The target, valyl-tRNA synthetase from Helicobacter (possibly a single domain of it), had this sequence: MQEFLGFGVVGNFAGHLEQAGESHSFINMKSEEKDAPKGLFPFYIPYENCYLGRCCIDNHKIILPSDLDLRVQAEPEIALECDVKYDEKHLVAKLVPNFFMAFNDASVRNLDAAKLSQKKNFSPASKGIGQKLPIDRFVYGGVCNNFSIASFLKYNNVWHIYGENSKLLKYEFFYQKLLDWIKDQLNHQQDGDSLEALRPFLERHNFPTKMIFAIGATPYMPFAQEHFLQKGDEVVIVAYNHLQYSFEKIQNLLEEDALQAKEHANLSYVYQIVE

The starting design, a 94-residue minibinder, had this one: SRRFFDGPADALSAMRRLLRKFPRRGGDKLREFIRRNSTEVVDALMTGDADEIRRYIRRFLRRYARETGDGSEGDADAFMDSVSDDEFDRFLRR

Structure prediction before any mutation:
């Protein structure tokens, strides 16, 4: 059985970083392209010390911090599971995306922390991952062209649209451009105010060959901008083929509690209860 | 138990709550010092037993005083001596 390292991409959808209140943390970071993501954060590094070494994925719940003053939001994302190949100098040479899935990158907003990873891996249940969908080719014209991501939150027994219903093609970096950028960060990202150097993790853990990348949160609808997670809330994030499902159909399946039906096995979804 | 905090959020929040009572003359200097050292703080609180955490917090406050000039190492010692075993147990459990 092969373990994986988990990373997340910062700022890969227009406007989200500002909605999350994190734009100031990255104002001075170098970027080779104006619309490029800001960097990678680790969320799971097996056998690493402290919180990074603990699996923080729980596909049934989100555990809030005990401090009631801390504010948490869900972050609807797509994640990629990739094989990782290294060259003879042990630099990451190639990422091979084999699967994509719905992902919740739940985050604490008002934690005074030096590292983004502390806001991301904030409890033993701070991430959710949906069913793996196979990738035929991670290029324009492949299966991901036909997918959208939607998200919902049930509060006071009413479902609200949470994140914007978004086509995967609207990611700022996608396909090979994204993979080339991730590879560069894995090899070259330096320790800074909000982000860790990543290469020391790879070296300490003998150059892992499987990684999962949450590739960026979609923008929030107005409800989500004003509502922080409370115990009893229910979160759903769905990746769906928009040639086979309309957004309205997804909403109906949600209302009927039918996302898990066998005829819908071609969906990837996360369903979590906030505790 | 040997594990008192479930993650970085609770560890940092608890540290800030405990140290809110520490005498401060420099406004937000202690808050910023905790933030700047938050990786170290989280590691110590999430992996240490009660005695190790108590000793760590004393050393942390001494270092704060030395590096910033806000208070003295004696102030750090007096503060930590004033925290009863019951108060410290509540800090670890909350």
């Amino acid at each position: 059985m092969q373990e994986f390292l988990g990373f997340g991409v910062v700022g890969n959808f227009a406007g989200h970083l500002e909605q999350a209140g994190e734009s100031h943390s990255f104002i001075n970071m170098k970027s080779e392209e104006k619309d490029a993501p800001k960097g990678l954060f680790p969320f799971y590094i097996p056998y690493e010390n402290c919180y990074l070494g603990r699996c923080c994925i729980d596909n049934h719940k989100i555990i809030l911090p005990s401090d009631l003053d801390l504010r948490v939001q869900a972050e609807p994302e797509i994640a990629l599971e990739c094989d990782v190949k290294y060259d003879e100098k042990h630099l990451v040479a190639k990422l091979v995306p084999n699967f994509f899935m719905a992902f919740n990158d739940a985050s604490v907003r008002n934690l005074d922390a030096a590292k983004l990873s502390q806001k991301k891996n904030f409890s033993p249940a701070s991430k959710g991952i949906g069913q793996k969908l196979p990738i035929d080719r991670f290029v324009y014209g492949g299966v991901c062209n036909n997918f959208s991501i939607a998200s919902f939150l049930k509060y006071n027994n009413v479902w609200h649209i949470y994140g914007e219903n978004s086509k995967l093609l609207k990611y700022e970096f996608f396909y090979q451009k994204l993979l080339d950028w991730i590879k560069d960060q894995l090899n070259h990202q330096q320790d800074g105010d909000s982000l860790e150097a990543l290469r020391p993790f790879l070296e300490r853990h003998n150059f892992p060959t499987k990684m999962i990348f949450a590739i960026g949160a979609t923008p929030y609808m107005p409800f989500a901008q004003e509502h922080f997670l409370q115990k009893g809330d229910e979160v759903v994030i769905v990746a769906y083929n928009h040639l086979q499902y309309s957004f309205e159909k997804i909403q109906n399946l949600l209302e009927e509690d039918a996302l898990q039906a066998k005829e819908h096995a071609n969906l990837s979804y996360v369903y979590q209860i906030v505790e | 138990s040997r594990r008192f905090f479930d993650g970085p959020a609770d560890a940092l929040s608890a540290m800030r709550r405990l140290l809110r009572k520490f005498p401060r003359r420099g406004g937000d200097k202690l808050r910023e010092f905790i933030r700047r050292n938050s990786t170290e703080v989280v590691d110590a609180l999430m992996t240490g037993d009660a005695d190790e955490i108590r000793r760590y917090i004393r050393r942390f406050l001494r270092r704060y005083a030395r590096e910033t000039g806000d208070g003295s190492e004696g102030d750090a010692d007096a503060f930590m001596d004033s925290v009863s075993d019951d108060e410290f147990d509540r800090f670890l459990r909350r």

The site consisted almost entirely of target loops. It offered nonpolar surface at Tyr51, Pro65, Leu111, Phe122 and Pro124, acidic groups at Asp67 and Asp112, and a polar side chain at the helical Gln118. The binder met it with its first two helices and the loop leading into the first. Every structure and binding effect described here was predicted by computation, not measured. Each step made one or two swaps in the binder, always starting from the running best.

The first step changed arginine 31 to isoleucine in the second helix, where the arginine formed a salt bridge with the target's Asp112. The swap appeared to impair predicted binding. Isoleucine only grazed Asp112, and the likely cost was the charge pairing, which a short hydrocarbon side chain could not supply.

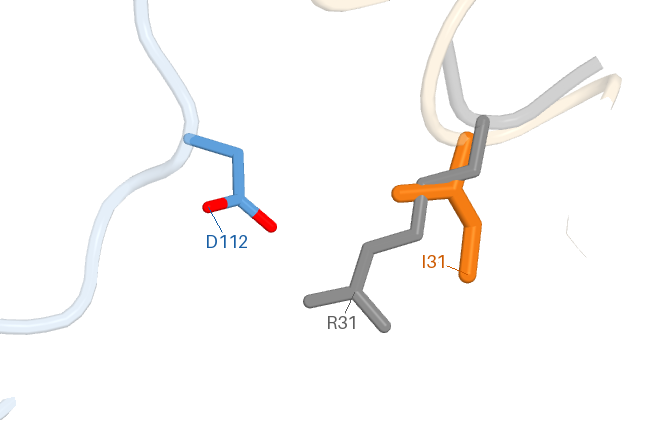
Arginine 31 to isoleucine beside the target's Asp112, with the old side chain gray, the new one orange and the target blue. The close-ups each come from a single predicted structure, whose polar contacts are dashed; the discussion ignores those that don't recur across predictions.

The next step paired glycine 7 to asparagine with serine 13 to histidine. Gly7, in the loop, brushed the target's Arg54 and Phe122, while Ser13, in the first helix, lay against the target's Asp67 and hydrogen-bonded to it. With both swaps in place, the binder was predicted to bind far more loosely. It could not be placed reliably on the target, so there were no new contacts to read and no way to divide the blame.

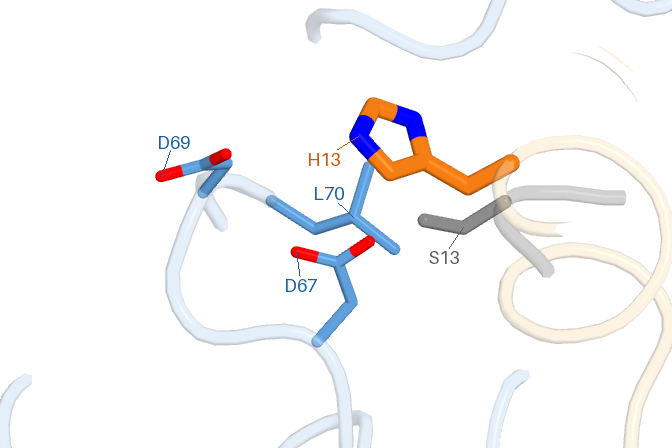
Serine 13 to histidine, with the target's Asp67, Asp69 and Leu70.

Arginine 16 to glutamate came together with serine 38 to glutamate. From the first helix, Arg16 held the target's Asp112 through a salt bridge and a hydrogen bond to its backbone. From the second, Ser38 hydrogen-bonded to the target's Gln118 and Ala114 backbone. Relative to the running best, the pair was expected to bind far worse. Again no dependable pose emerged. Placing acids near Asp112 plausibly caused repulsion, though neither swap was tested alone.

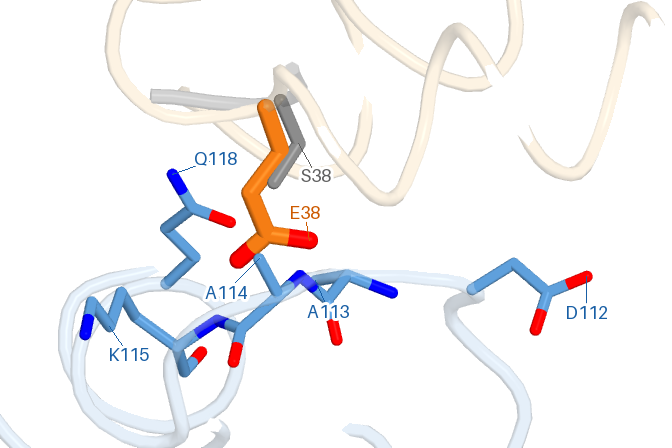
Serine 38 to glutamate, laid onto the earlier design's pose, with the target's Asp112, Ala114, Lys115 and Gln118.

The fourth step changed aspartate 6 to glutamate and glycine 7 to alanine, both in the loop. Asp6 rested on the target's Pro124 and made a backbone hydrogen bond to its Arg54, beside the light contacts of Gly7. The swaps appeared to impair modelled binding severely. Glu6 kept Pro124 but lost the hydrogen bond. Ala7 reached the target's Phe122, while the binder's Pro8 came away from that ring and from neighbouring Asn121. Together the larger side chains may have unseated the start of the first helix.

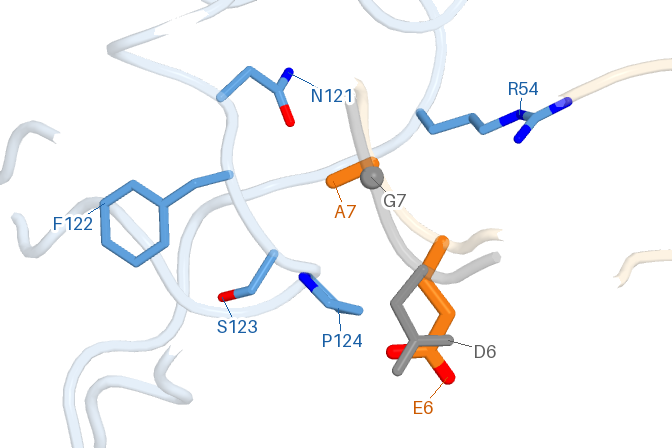
Aspartate 6 to glutamate and glycine 7 to alanine, with the target's Arg54, Phe122 and Pro124.

Aspartate 6 to tyrosine was then combined with proline 8 to isoleucine. Pro8 sat early in the first helix, among the target's Tyr51, Gln118, Asn121 and Phe122. Once these swaps were made, the binder was computed to hold the target more loosely. Tyr6 scarcely reached the target's Pro124 and made no bond to its Arg54. Ile8 retained the proline's partners, and the binder's backbone at positions 8 and 9 gained hydrogen bonds with that of Phe122. Further off, the binder's Met46 left the target's Cys50 and Tyr51. This step alone could not say which swap was responsible.

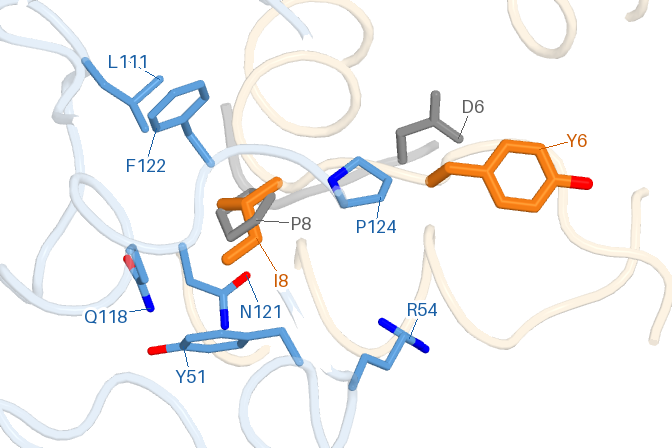
Proline 8 to isoleucine and aspartate 6 to tyrosine, with the target's Tyr51, Arg54, Phe122 and Pro124.

The sixth step made proline 8 to isoleucine by itself, in that same pocket. Relative to the running best, it was predicted to bind about the same, and it was not kept. The new backbone bonds returned, one presumably using the amide hydrogen that proline lacks. They may have been offset by the loss of the binder's Met46 packing and its Asp6 hydrogen bond. The comparison pointed to Tyr6 as the liability in the previous pair, although the missing bond to the target's Arg54, common to both variants, could not explain the difference.

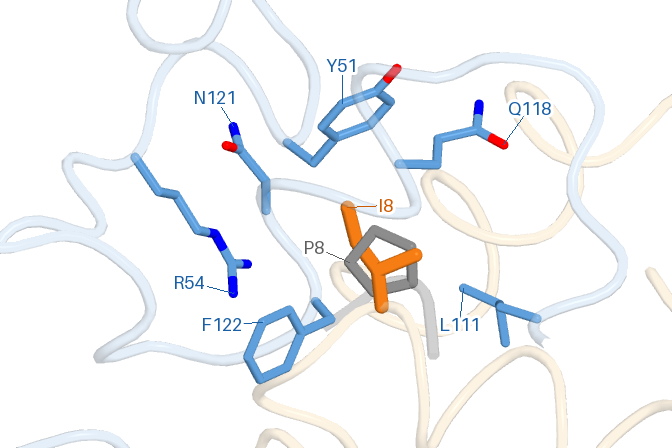
Proline 8 to isoleucine, with the target's Tyr51, Gln118, Asn121 and Phe122.

Next came glycine 7 to phenylalanine, at the loop position that only skimmed the target's Arg54 and Phe122. The swap appeared to improve predicted binding, and this design became the running best. The ring lay across the target's Arg54, Phe122, Ser123 and Pro124, and the binder's Ala9 and Ser13 picked up the target's Phe122 and Leu70 respectively. In this design, the added burial probably outweighed some packing surrendered by the binder's Asp6 and Pro8.

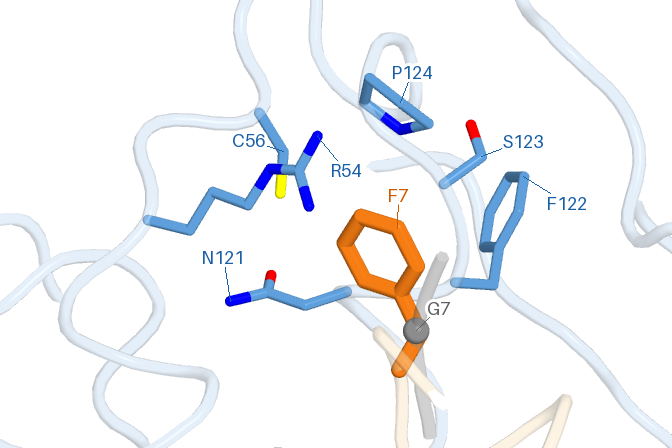
Glycine 7 to phenylalanine, with the target's Arg54, Phe122, Ser123 and Pro124.

With Phe7 carried forward, the eighth step changed leucine 12 to methionine. This first-helix leucine nestled against the target's Leu111 and Ala113. With methionine there, the binder was expected to bind more loosely. Met12 touched only Leu111, and the binder's Ser13 slipped off the target's Leu70. A branched leucine seemed to fit this patch better than a slender, flexible chain.

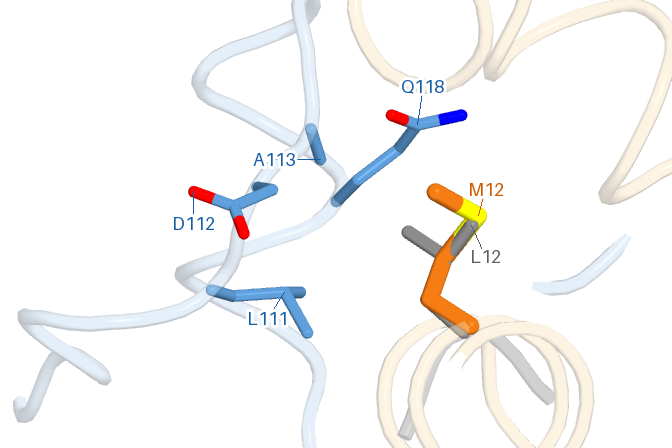
Leucine 12 to methionine, with the target's Leu111, Asp112 and Ala113.

Aspartate 10 to tryptophan was tried with arginine 31 to asparagine. In the running best, Asp10 of the first helix made only glancing contact with the target's Ser66, while Arg31 still formed its salt bridge to the target's Asp112. Against that design, the variant was predicted to bind far worse. Trp10 hydrogen-bonded to the backbone of the target's Phe122, but Asn31 hardly reached Asp112. The broken salt bridge probably contributed, as in the first step, and the tryptophan's share remained unknown.

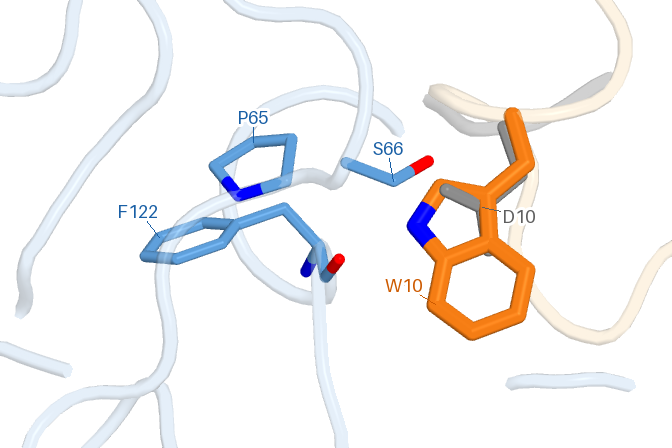
Aspartate 10 to tryptophan, with the target's Pro65, Ser66 and Phe122.

The tenth step changed arginine 16 to tyrosine and threonine 39 to valine. Arg16 paired with the charge of the target's Asp112, and Thr39, in the second helix, lightly touched the target's Lys115 and Gln118. The swaps appeared to improve computed binding, and both joined Phe7 in the running best. Tyr16 lay against the target's Leu111 and Asp112 and hydrogen-bonded to the Asp112 backbone, while Val39 leaned on Lys115. The binder's Asp10 also regained its hold on the target's Pro65 and Ser66. These contacts plausibly more than repaid the lost salt bridge, but the credit belonged to the pair.

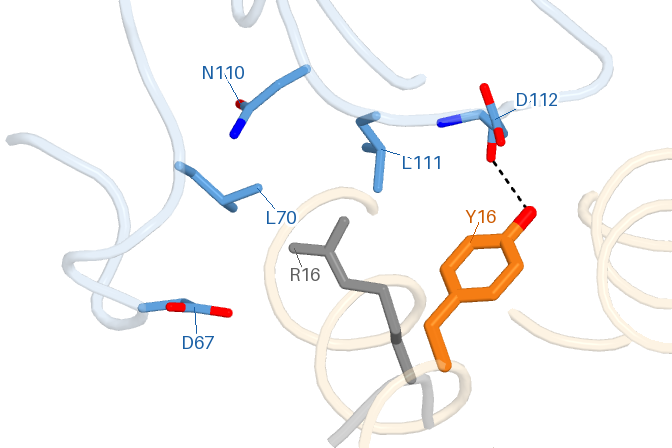
Arginine 16 to tyrosine, with the target's Leu70, Leu111 and Asp112.

Leucine 12 to phenylalanine and serine 13 to leucine followed. Leu12 still sat on the target's Leu111 and Ala113, and Ser13 hydrogen-bonded to the target's Asp67 while touching its Leu70. Carrying both swaps, the binder was modelled as binding far more loosely. Each new side chain touched more of the target, Phe12 adding Asp112 and Leu13 adding Leu111. However, the serine's hydrogen bond was gone, and the binder's Asp10 lost the target's Pro65 and Ser66. The bulk may have shifted the helix while pressing hydrocarbon against acidic groups.

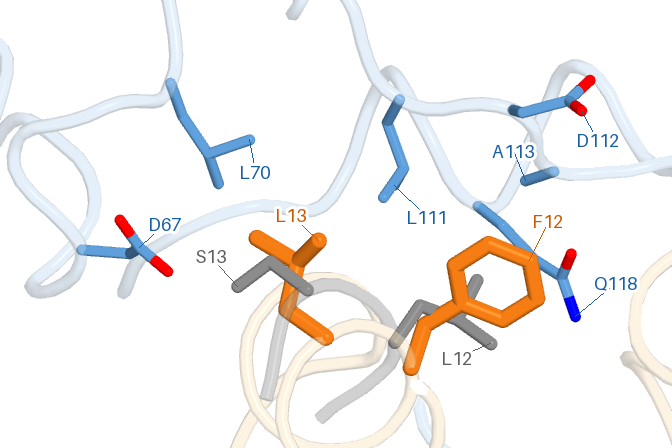
Leucine 12 to phenylalanine and serine 13 to leucine, with the target's Asp67, Leu70, Leu111 and Ala113.

The twelfth step changed arginine 55 to aspartate in the binder's third helix, where the arginine had no lasting contact with the target. Relative to the running best, the variant was expected to bind about the same, and it was set aside. The aspartate made no stable contact either, which likely explained why reversing the charge mattered so little.

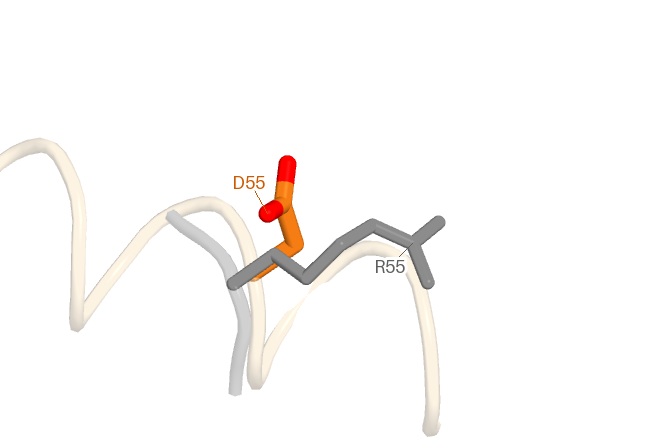
Arginine 55 to aspartate, with no target residue near enough to draw.

Tyrosine 16 to phenylalanine was then paired with valine 39 to asparagine. Tyr16 covered the target's Leu111 and Asp112 and bonded to the latter's backbone, and Val39 rested on the target's Lys115. These swaps appeared to impair predicted binding. Phe16 kept the packing but, lacking a hydroxyl, lost the hydrogen bond. Asn39 stayed on Lys115 and bonded to the target's Gln118, yet the binder's Arg35 and Ser38 lost backbone hydrogen bonds to the target's Ala114 and Gln118. Either the missing hydroxyl or the disturbed second helix could have been the cause.

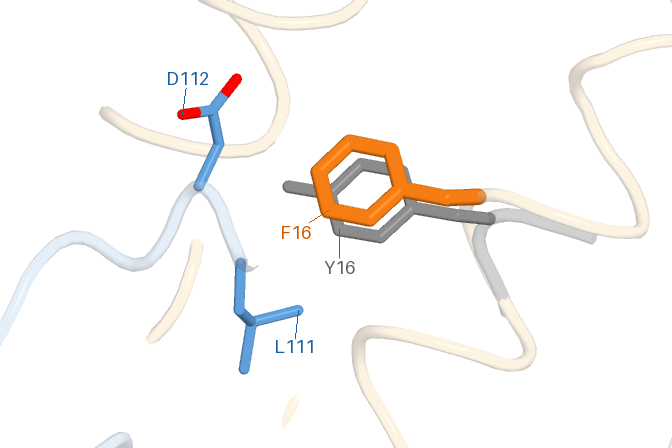
Tyrosine 16 to phenylalanine, with the target's Leu111 and Asp112.

The fourteenth step combined phenylalanine 7 to glycine with arginine 55 to aspartate. Phe7 by now lay on the target's Cys56, Phe122, Ser123 and Pro124, while the binder's Arg55 remained off the interface. With these swaps made, the binder was predicted to bind more tightly, and it became the running best. Gly7 made only faint contacts and Asp55 no steady ones, but the binder's Asp6 recovered the target's Pro124, and its Pro8 recovered the target's Asn121 and Phe122. Since Asp55 alone had been neutral, the return to glycine was the likelier cause. The ring's value may have changed once Tyr16 and Val39 were present, though the contacts did not show why.

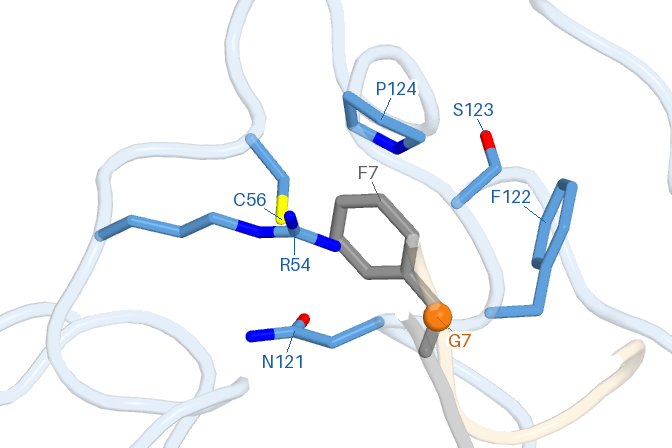
Phenylalanine 7 to glycine, with the target's Cys56, Asn121, Phe122 and Pro124.

Alanine 9 to isoleucine and serine 13 to alanine came next, both in the first helix. Ala9 sat against the target's Pro65 and Phe122, and Ser13 hydrogen-bonded to the target's Asp67. Relative to the running best, the pair was computed to bind far worse. Ile9 additionally reached the target's Leu70, Val108, Leu111 and Lys119, while Ala13 touched Asp67 without bonding to it. The binder's Tyr16 shifted its packing from the target's Asp112 to Leu111. Crowding at position 9, the lost hydrogen bond, or both may have outweighed the extra contact.

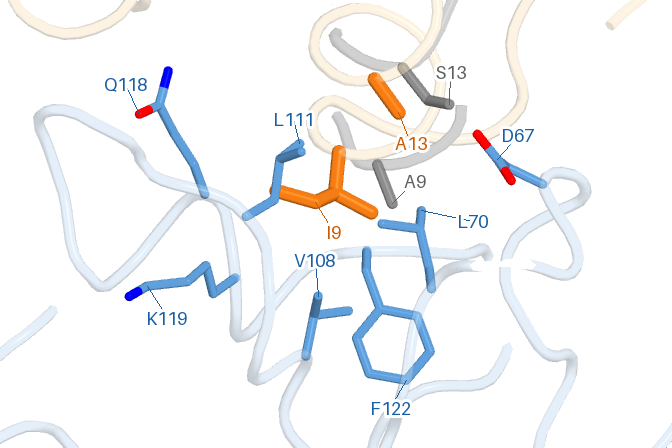
Alanine 9 to isoleucine and serine 13 to alanine, with the target's Asp67, Leu70, Val108, Leu111 and Phe122.

The best design overall came from the fourteenth step and was predicted to bind far better than the start. It carried arginine 16 to tyrosine, threonine 39 to valine and arginine 55 to aspartate, with glycine restored at position 7. Its modelled interface was confident, and its sequence was: SRRFFDGPADALSAMYRLLRKFPRRGGDKLREFIRRNSVEVVDALMTGDADEIRDYIRRFLRRYARETGDGSEGDADAFMDSVSDDEFDRFLRR

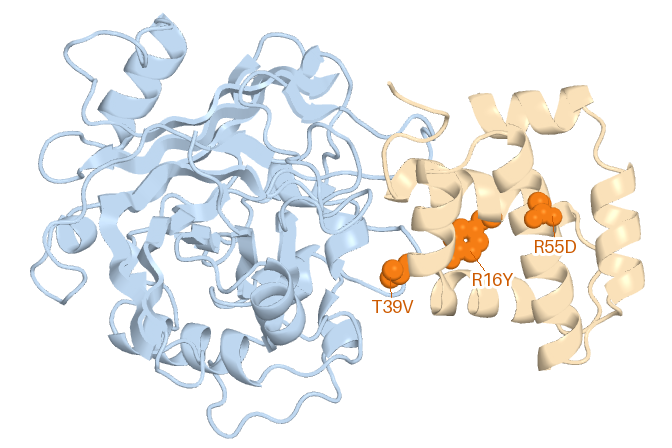
The whole final complex, with the target pale blue, the binder pale orange and the side chains that differ from the start as orange spheres.

Against this target, the predictions favored closely fitted side chains that preserved hydrogen bonds to its loops. On the binder's first helix, that meant proline at 8 (isoleucine was tolerated) against the target's Tyr51 and Phe122, a small alanine at 9, and leucine at 12 on the target's Leu111 and Ala113. The polar partners were Asp10 for the target's Ser66, Ser13 and Arg17 for its Asp67, and Tyr16 for its Asp112 backbone. On the second helix, they favored a positive Arg31 facing the target's Asp112, a small polar Ser38 by its Ala114 and Gln118, and a nonpolar Val39 on its Lys115. The binder's Val42 and Met46, never varied, covered the target's Tyr51. In the binder's loop, aspartate was preferred at 6, while the choice between glycine and phenylalanine at 7 seemed to depend on the rest of the design.

The predictions disfavored removing the binder's charge at 31, replacing its Leu12 or Ser13, and placing acids at its positions 16 and 38. Many of these preferences rested on paired swaps and so remained tentative, but added bulk in the first helix repeatedly fared poorly when polar contacts were lost along with it.